# Redesigning a minibinder against a Knr4/Smi1-like protein

The target is a Knr4/Smi1-like domain-containing protein from Archangiaceae.

Target sequence: MSTRILDDLGPLATSALDDAEQQLGVRLPADYRAFMLQHNGGRPEPDRFDISWQASQAAAAAGKSSLLSWFFSIYEEREENLLVANRVDFRGRLPSGTVAIGRDPGGNLLLLRTTGSRVGEVLYWLREMEAEEGTTPTEDNVGFVADSFDDFLANRLH

Starting binder sequence: MRRFSRREERRGERRRERRRRELIRDLRYGIRTAYQRLKNPTISPESRALYIEMIEELIAKLRRL

Co-folded model of the target and the binder:
Amino acid sequence: MSTRILDDLGPLATSALDDAEQQLGVRLPADYRAFMLQHNGGRPEPDRFDISWQASQAAAAAGKSSLLSWFFSIYEEREENLLVANRVDFRGRLPSGTVAIGRDPGGNLLLLRTTGSRVGEVLYWLREMEAEEGTTPTEDNVGFVADSFDDFLANRLH
Amino acid sequence: MRRFSRREERRGERRRERRRRELIRDLRYGIRTAYQRLKNPTISPESRALYIEMIEELIAKLRRL
Repeated sequence: MSTRILDDLGPLATSALDDAEQQLGVRLPADYRAFMLQHNGGRPEPDRFDISWQASQAAAAAGKSSLLSWFFSIYEEREENLLVANRVDFRGRLPSGTVAIGRDPGGNLLLLRTTGSRVGEVLYWLREMEAEEGTTPTEDNVGFVADSFDDFLANRLH
Repeated sequence: MRRFSRREERRGERRRERRRRELIRDLRYGIRTAYQRLKNPTISPESRALYIEMIEELIAKLRRL
């Protein structure tokens, strides 16, 4: 199925994306970079995806599904903003080596791995089970969504 | 210990209250967005059912905050 991206902000300058990487202190996977250069956020149609959980507490045994409300954008408004989400709202709350790239209706996050052997992996961060304030974030509240951003868009939305 | 952690307690309270207000804002926004998505006449029955379920859960959560 072809995934359409609705309500996107349109082409993003390469320099703007490079600047965002510098502010975040990360290198973004090439497939996600290509998406951002073309769309700069938006929302997918179809928008439903499944989540695979390994931690029994988070999953309550079964894979669950959610809906992607927005892929974050690089722009001047606060809402659904890639830099605001990572540098302000969720600073210090996400597992090391991840960047938040979108949200669902409940304020849970779609994450992208930016370091390690699984760079590009797409994950779901369950806000209600996040680590206690003042502790180091873990992956106990993280589920698997896709092997890469392209895999997410091409194969995981339904 | 000679130093009581009252400053740490106050900072913790401010962080928790800030996160509570942040969550309330995010839930309200998510509910509004979900209602707008339900107005799309081409939404699949499966997506429609999930949006309705999530809206109900988010409203219930908001009422408990």

All structures and binding effects described here are computed, not measured.

## Trial 1

With Leu23Gln, Leu50Asn and Leu58Ala in the starting binder, computed binding goes down. Gln23 only grazes the target's Arg127, and Ala58 cannot reach target Pro105 and Gly106 as leucine does. Asn50 hydrogen-bonds to target Arg48 but loses Ser66. The lost packing probably outweighs the new bond, and the starting design remains the parent.

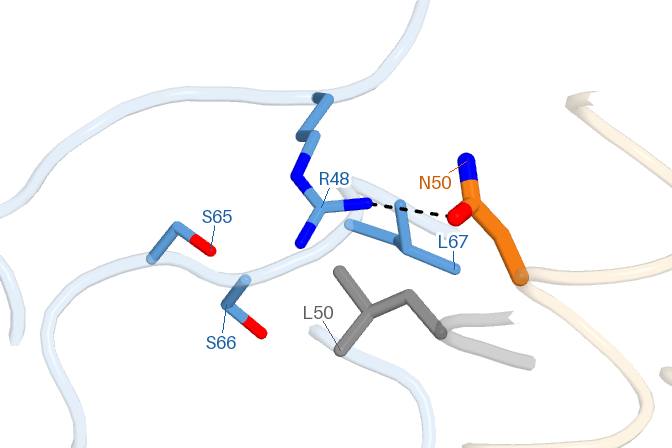
Leu50Asn beside Arg48, Ser66 and Leu67, with the old side chain gray, the new one orange and target residues blue. Throughout, dashed lines are the polar contacts of just the one model drawn; the description keeps to bonds found in a majority of the models.

## Trial 2

Leu50Val leaves computed binding about level and is not kept. The shorter valine gives up the target's Arg48 and Ser66 but still meets Leu67, suggesting that the two lost contacts contribute little.

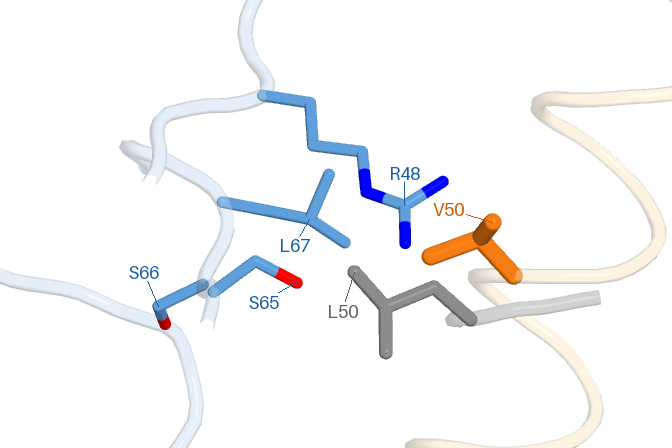
Leu50Val near target Arg48, Ser66 and Leu67.

## Trial 3

Ser47Trp with Leu50His is expected to reduce affinity sharply. Trp47 lies against the target's Pro46 and Asp47, while His50 retains Arg48 and Leu67. Elsewhere, binder Leu58 loses target Gly106. The two rings may fit poorly here, but the contacts do not explain so large a drop.

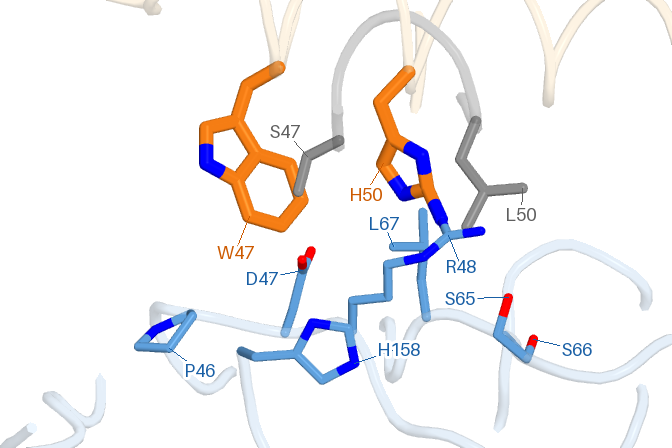
Leu50His and Ser47Trp near target Pro46, Asp47, Arg48 and Leu67.

## Trial 4

The variant carrying Arg15Lys, Leu27Glu and Thr42Ser is expected to be a much weaker binder. It cannot be placed reliably on the target. In the parent, Arg15 rests against target Glu133 and Leu27 against Gly106. The first and third changes are conservative, so the likeliest cause is a charge introduced where leucine covers the target's backbone.

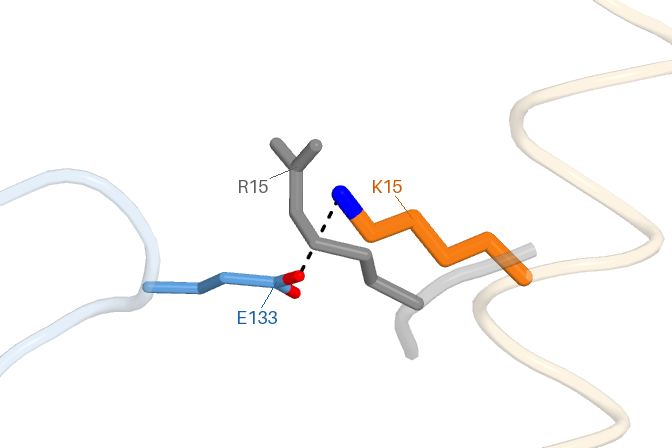
Arg15Lys beside target Glu133.

## Trial 5

Computed binding goes down with Arg16Ser and Arg25Ser. Neither arginine makes a firm contact in the parent, and Ser16 even gains a backbone hydrogen bond to the target's Glu133, so the contacts offer no explanation. Serine's weaker tendency to form helices may play a part.

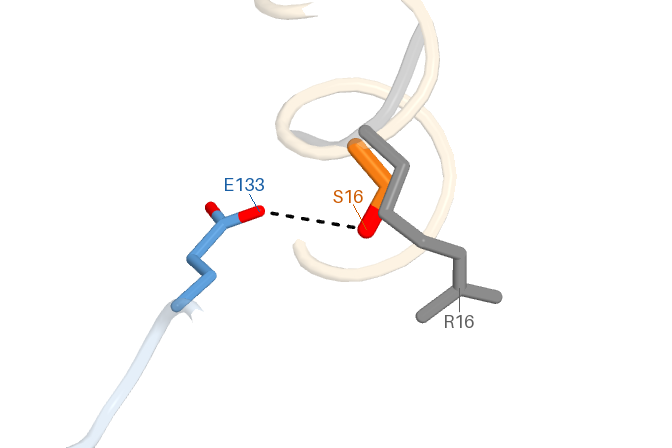
Arg16Ser beside target Glu133.

## Trial 6

Together, Arg16Lys and Gly30Lys are expected to reduce affinity greatly. No dependable binding arrangement emerges. The parent's Gly30 sits just off the target's Arg103 and Pro105, where a long, positive lysine could be both crowded and repelled, although it is not tested alone.

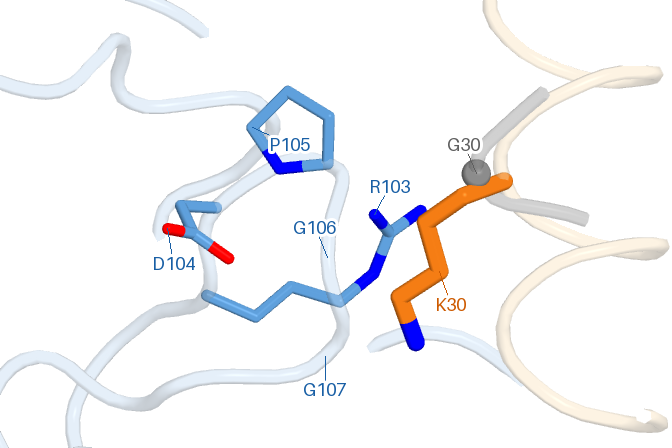
Gly30Lys near target Arg103, Pro105 and Gly106.

## Trial 7

Arg16Tyr and Asp26Glu send computed binding far down, leaving the binder's position uncertain. The parent's Asp26 forms salt bridges with the target's Arg103 and Arg127, plus a backbone hydrogen bond to Arg103. Glutamate keeps the charge but may be too long for this network; Tyr16 could also be responsible.

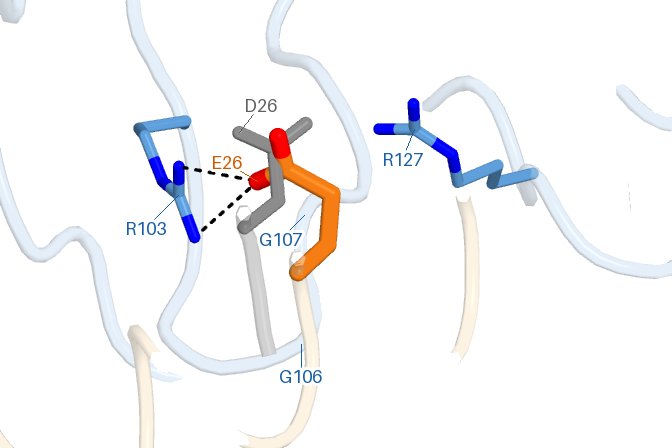
Asp26Glu near target Arg103 and Arg127.

## Trial 8

Combining Gly12Gln, Asp26Gln and Arg37Tyr is expected to give a far weaker binder. Neutral Gln26 loses both salt bridges and meets the target's Gly107 instead. Tyr37 loses arginine's hydrogen bond to the backbone of target Ser69, and Gln12 makes no lasting contact. The binder shifts, and new salt bridges to target Glu132 and Glu133 apparently fail to compensate.

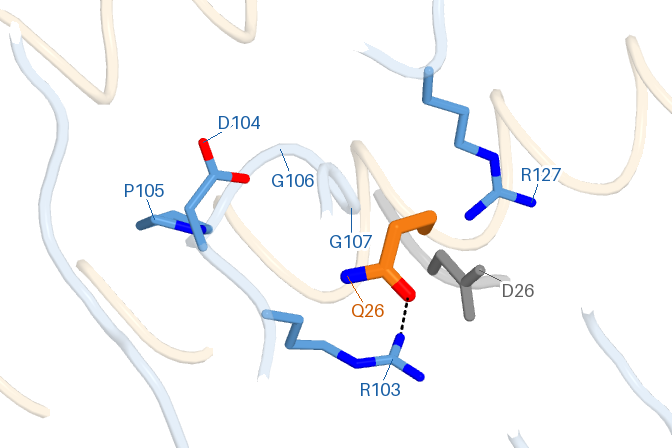
Asp26Gln near target Arg103, Gly107 and Arg127.

## Trial 9

Ala34Leu is expected to enhance affinity. Alanine has no regular contact with the target, whereas leucine reaches Leu67 and Pro105, a nonpolar patch that binder Met54 also touches. Binder Tyr29 additionally settles against target Arg103. Fuller burial of the patch plausibly explains the gain, and this variant becomes the parent.

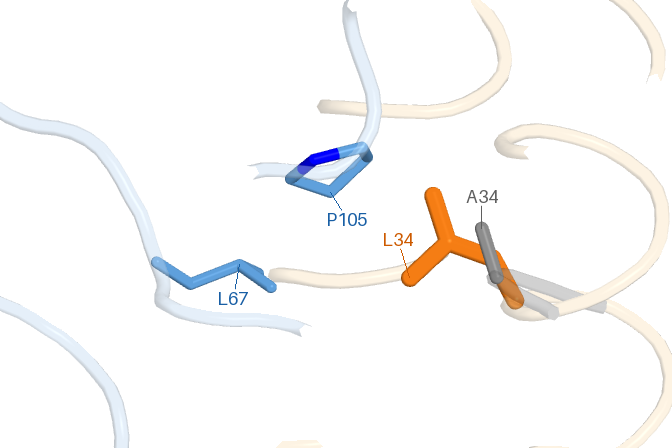
Ala34Leu beside target Leu67 and Pro105.

## Trial 10

After Arg15Val and Leu23Ile, computed binding is essentially unchanged, and the parent stays. Val15 still touches the target's Glu133 without the salt bridge, while Ile23 sits more closely against target Arg127. The charge at position 15 appears dispensable, unless the two effects cancel.

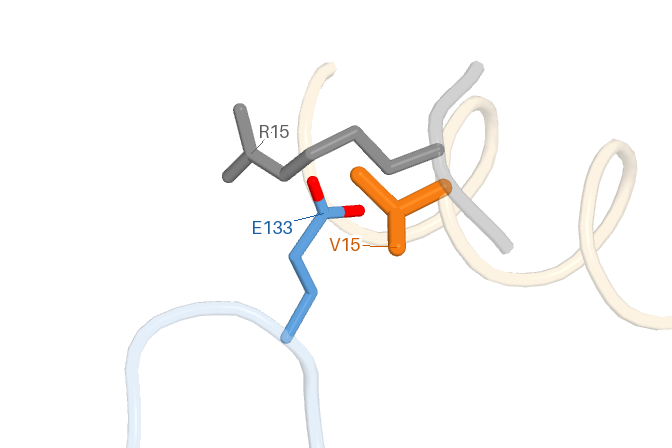
Arg15Val beside target Glu133.

## Trial 11

Glu22Lys paired with Leu27Ala is expected to reduce affinity severely. The prediction yields no trustworthy complex. The parent's Glu22 bridges the target's Arg93 and Arg127, so lysine would turn attraction into repulsion. Alanine would also cover less of target Gly106 than Leu27 does. Either could account for the loss.

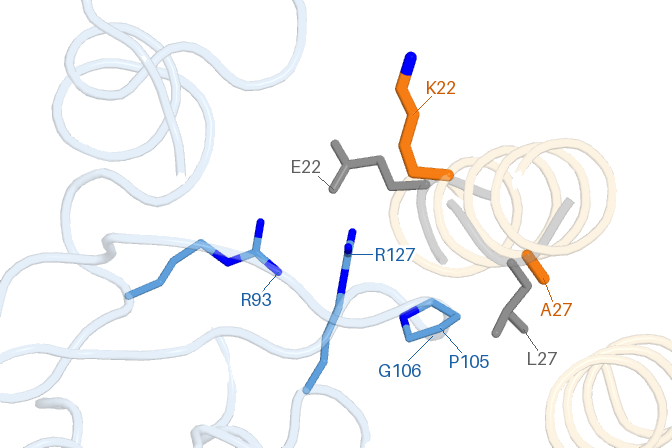
Glu22Lys and Leu27Ala, overlaid on the parent's pose, near target Arg93, Gly106 and Arg127.

## Trial 12

With Gly12Arg and Arg15Ala, computed binding goes up. Arg12 forms a salt bridge with the target's Glu132, where glycine offered nothing. Ala15 gives up its bridge to Glu133 but stays in contact. A positive charge may be better placed at position 12, and replacing glycine may steady the helix. Both changes enter the parent.

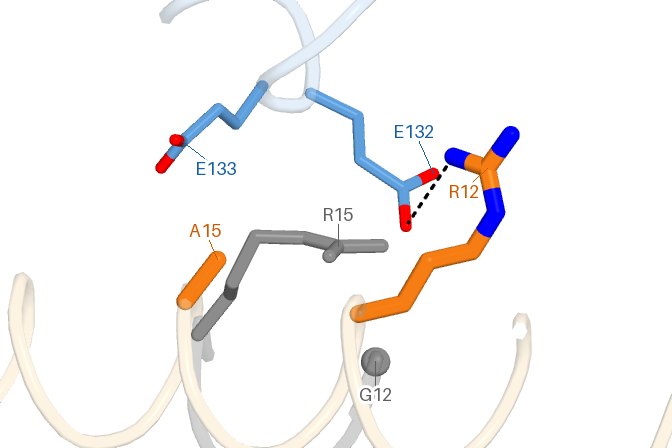
Gly12Arg and Arg15Ala near target Glu132 and Glu133.

## Trial 13

A much weaker binder is expected from Arg37Glu and Leu58Gln. Glu37 falls out of contact, losing the target's Arg43 and the Ser69 backbone. Gln58 keeps target Pro105 and hydrogen-bonds to the Gly106 backbone, but binder Tyr29 and Tyr51 each lose a contact. Although Arg37 lies near a like charge, its reach and hydrogen bond seem to matter more than that repulsion.

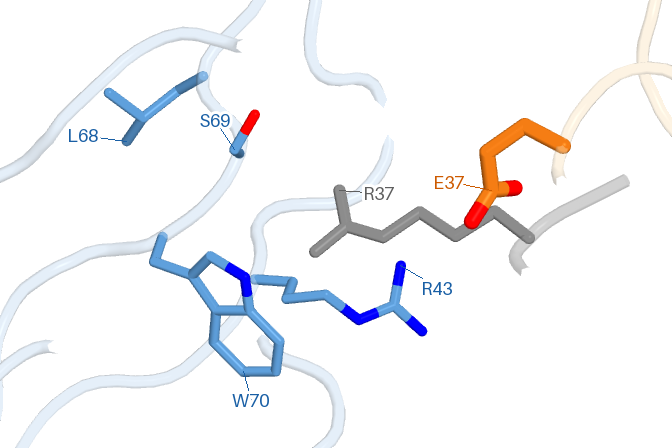
Arg37Glu near target Arg43, Ser69 and Trp70.

## Trial 14

Ala15Ser, Tyr29Glu and Tyr51His make little difference to computed binding and are not adopted. Ser15 hydrogen-bonds to the target's Glu133, and His51 preserves tyrosine's hydrogen bond to Asp47 and contact with Leu67. Glu29 trades a hydrogen bond to target Glu80 for a like-charge encounter, which suggests that position 29 is forgiving.

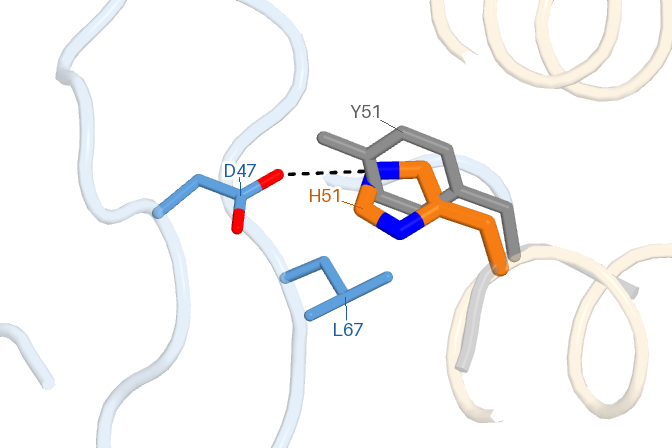
Tyr51His beside target Asp47 and Leu67.

## Trial 15

The set Arg18Tyr, Leu23Asp and Asp26Tyr is expected to reduce affinity. Tyr18 loses a salt bridge to the target's Glu133. Tyr26 exchanges aspartate's polar network for packing against target Phe90, Gly107 and Arg127, and binder Leu27 loses target Gly106. Asp23 supplies a new salt bridge to Arg127, perhaps repairing part of the damage.

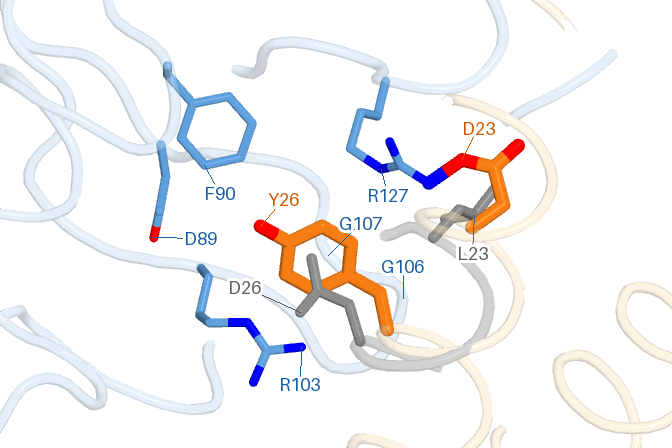
Asp26Tyr and Leu23Asp near target Phe90, Arg103, Gly107 and Arg127.

## Trial 16

Adding Glu13Gln, Leu27Ile and Thr33Leu is expected to make a stronger binder. Leu33 rests against the target's Trp70, which threonine only skims, and binder Tyr29 gains a hydrogen bond to that tryptophan. Ile27 still covers target Gly106, and Gln13 stays clear of the interface. Better packing around Trp70 is the likeliest benefit, though none of the changes is isolated. All three carry forward, despite binder Glu22 losing its bridge to target Arg127.

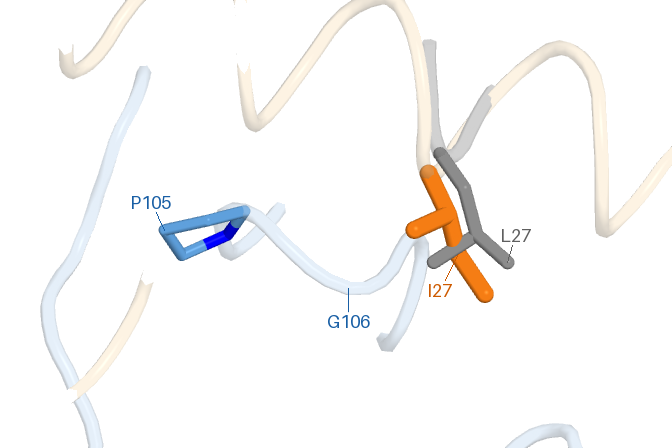
Leu27Ile beside target Pro105 and Gly106.

## Trial 17

Computed binding holds steady with Leu50Ile, so the parent is retained. Isoleucine meets the target's Arg48 and Leu67 just as leucine does. As valine also suggested, the exact shape of this aliphatic side chain seems unimportant.

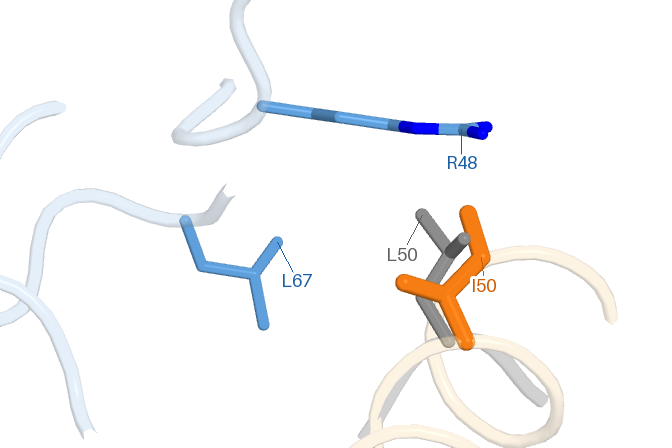
Leu50Ile beside target Arg48 and Leu67.

## Trial 18

Tyr29Ala is expected to leave affinity much the same and is not kept. Alanine loses hydrogen bonds to the target's Trp70 and Glu80, along with contact with Arg103, to which binder Asp26 now forms a salt bridge in place of a backbone hydrogen bond. Tyrosine's contacts appear to add little net benefit.

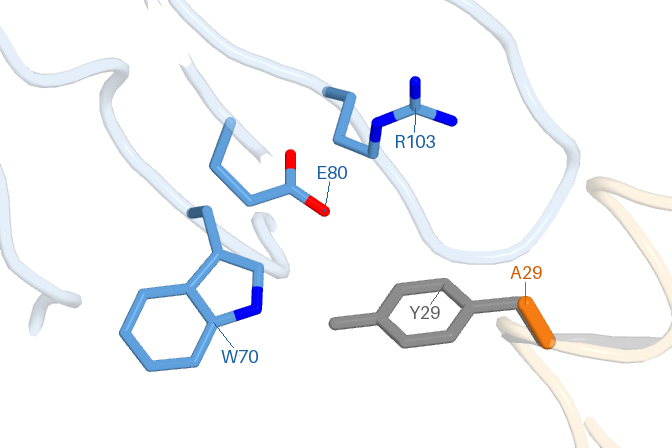
Tyr29Ala near target Trp70, Glu80 and Arg103.

## Trial 19

With Arg19Phe, Leu23Ala and Leu58Gly, computed binding goes down steeply. Arg19 forms salt bridges with the target's Glu130 and Glu133 and hydrogen-bonds to the Ala131 backbone; phenylalanine merely leans on Arg127. Ala23 hardly reaches Arg127, Gly58 leaves target Pro105, and binder Arg16 loses its bridge to target Glu132. The losses probably add up, and the variant is set aside.

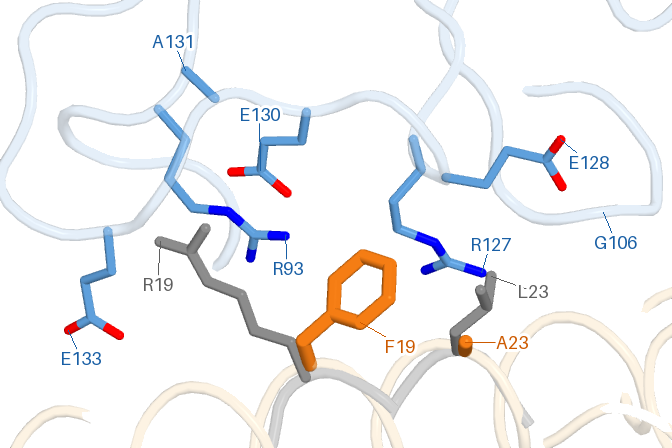
Arg19Phe and Leu23Ala near target Arg127, Glu130, Ala131 and Glu133.

## The resulting design

The best design comes from trial 16 and carries Gly12Arg, Glu13Gln, Arg15Ala, Leu27Ile, Thr33Leu and Ala34Leu. It is expected to be a much stronger binder than the starting design, and its interface is predicted with confidence.

Final binder sequence: MRRFSRREERRRQRARERRRRELIRDIRYGIRLLYQRLKNPTISPESRALYIEMIEELIAKLRRL

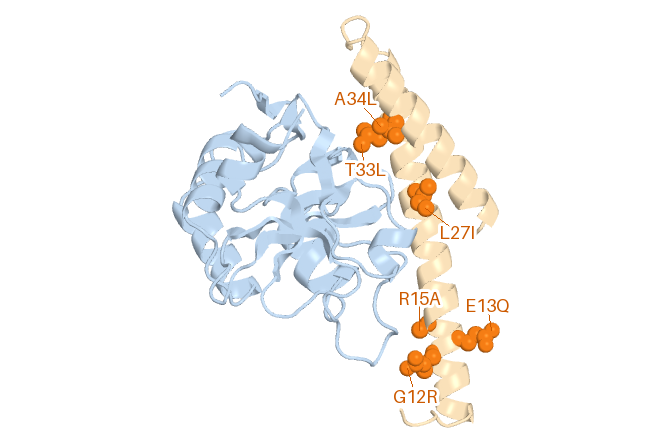
The final complex, with the target pale blue, the binder pale orange and the changed side chains as orange spheres.

## What this target wants from a binder

The predictions favor nonpolar coverage of the target's Leu67, Pro105, Gly106 and Trp70, supplied by binder Ile27, Leu33, Leu34, Met54 and Leu58. Leu34 has the clearest support because it was tested alone. Position 50 accepts leucine, isoleucine or valine.

Around this patch, they favor matched charges. Binder arginines at 12, 16, 18 and 19 face the target's acidic loop of Glu130, Glu132 and Glu133, while binder Glu22 and Asp26 engage target Arg93, Arg103 and Arg127. Binder Arg37 hydrogen-bonds to the target's Ser69 backbone, and binder Lys61 pairs with target Glu128. Positions 15 and 29 tolerate alanine, and histidine appears acceptable at 51.

The predictions argue against replacing binder Asp26 or Arg37, reversing the charge at 22, removing it at 19, putting lysine at 30, or placing small or polar residues at 27 and 58. Each of these was tested only alongside other changes, so the warnings remain inferences.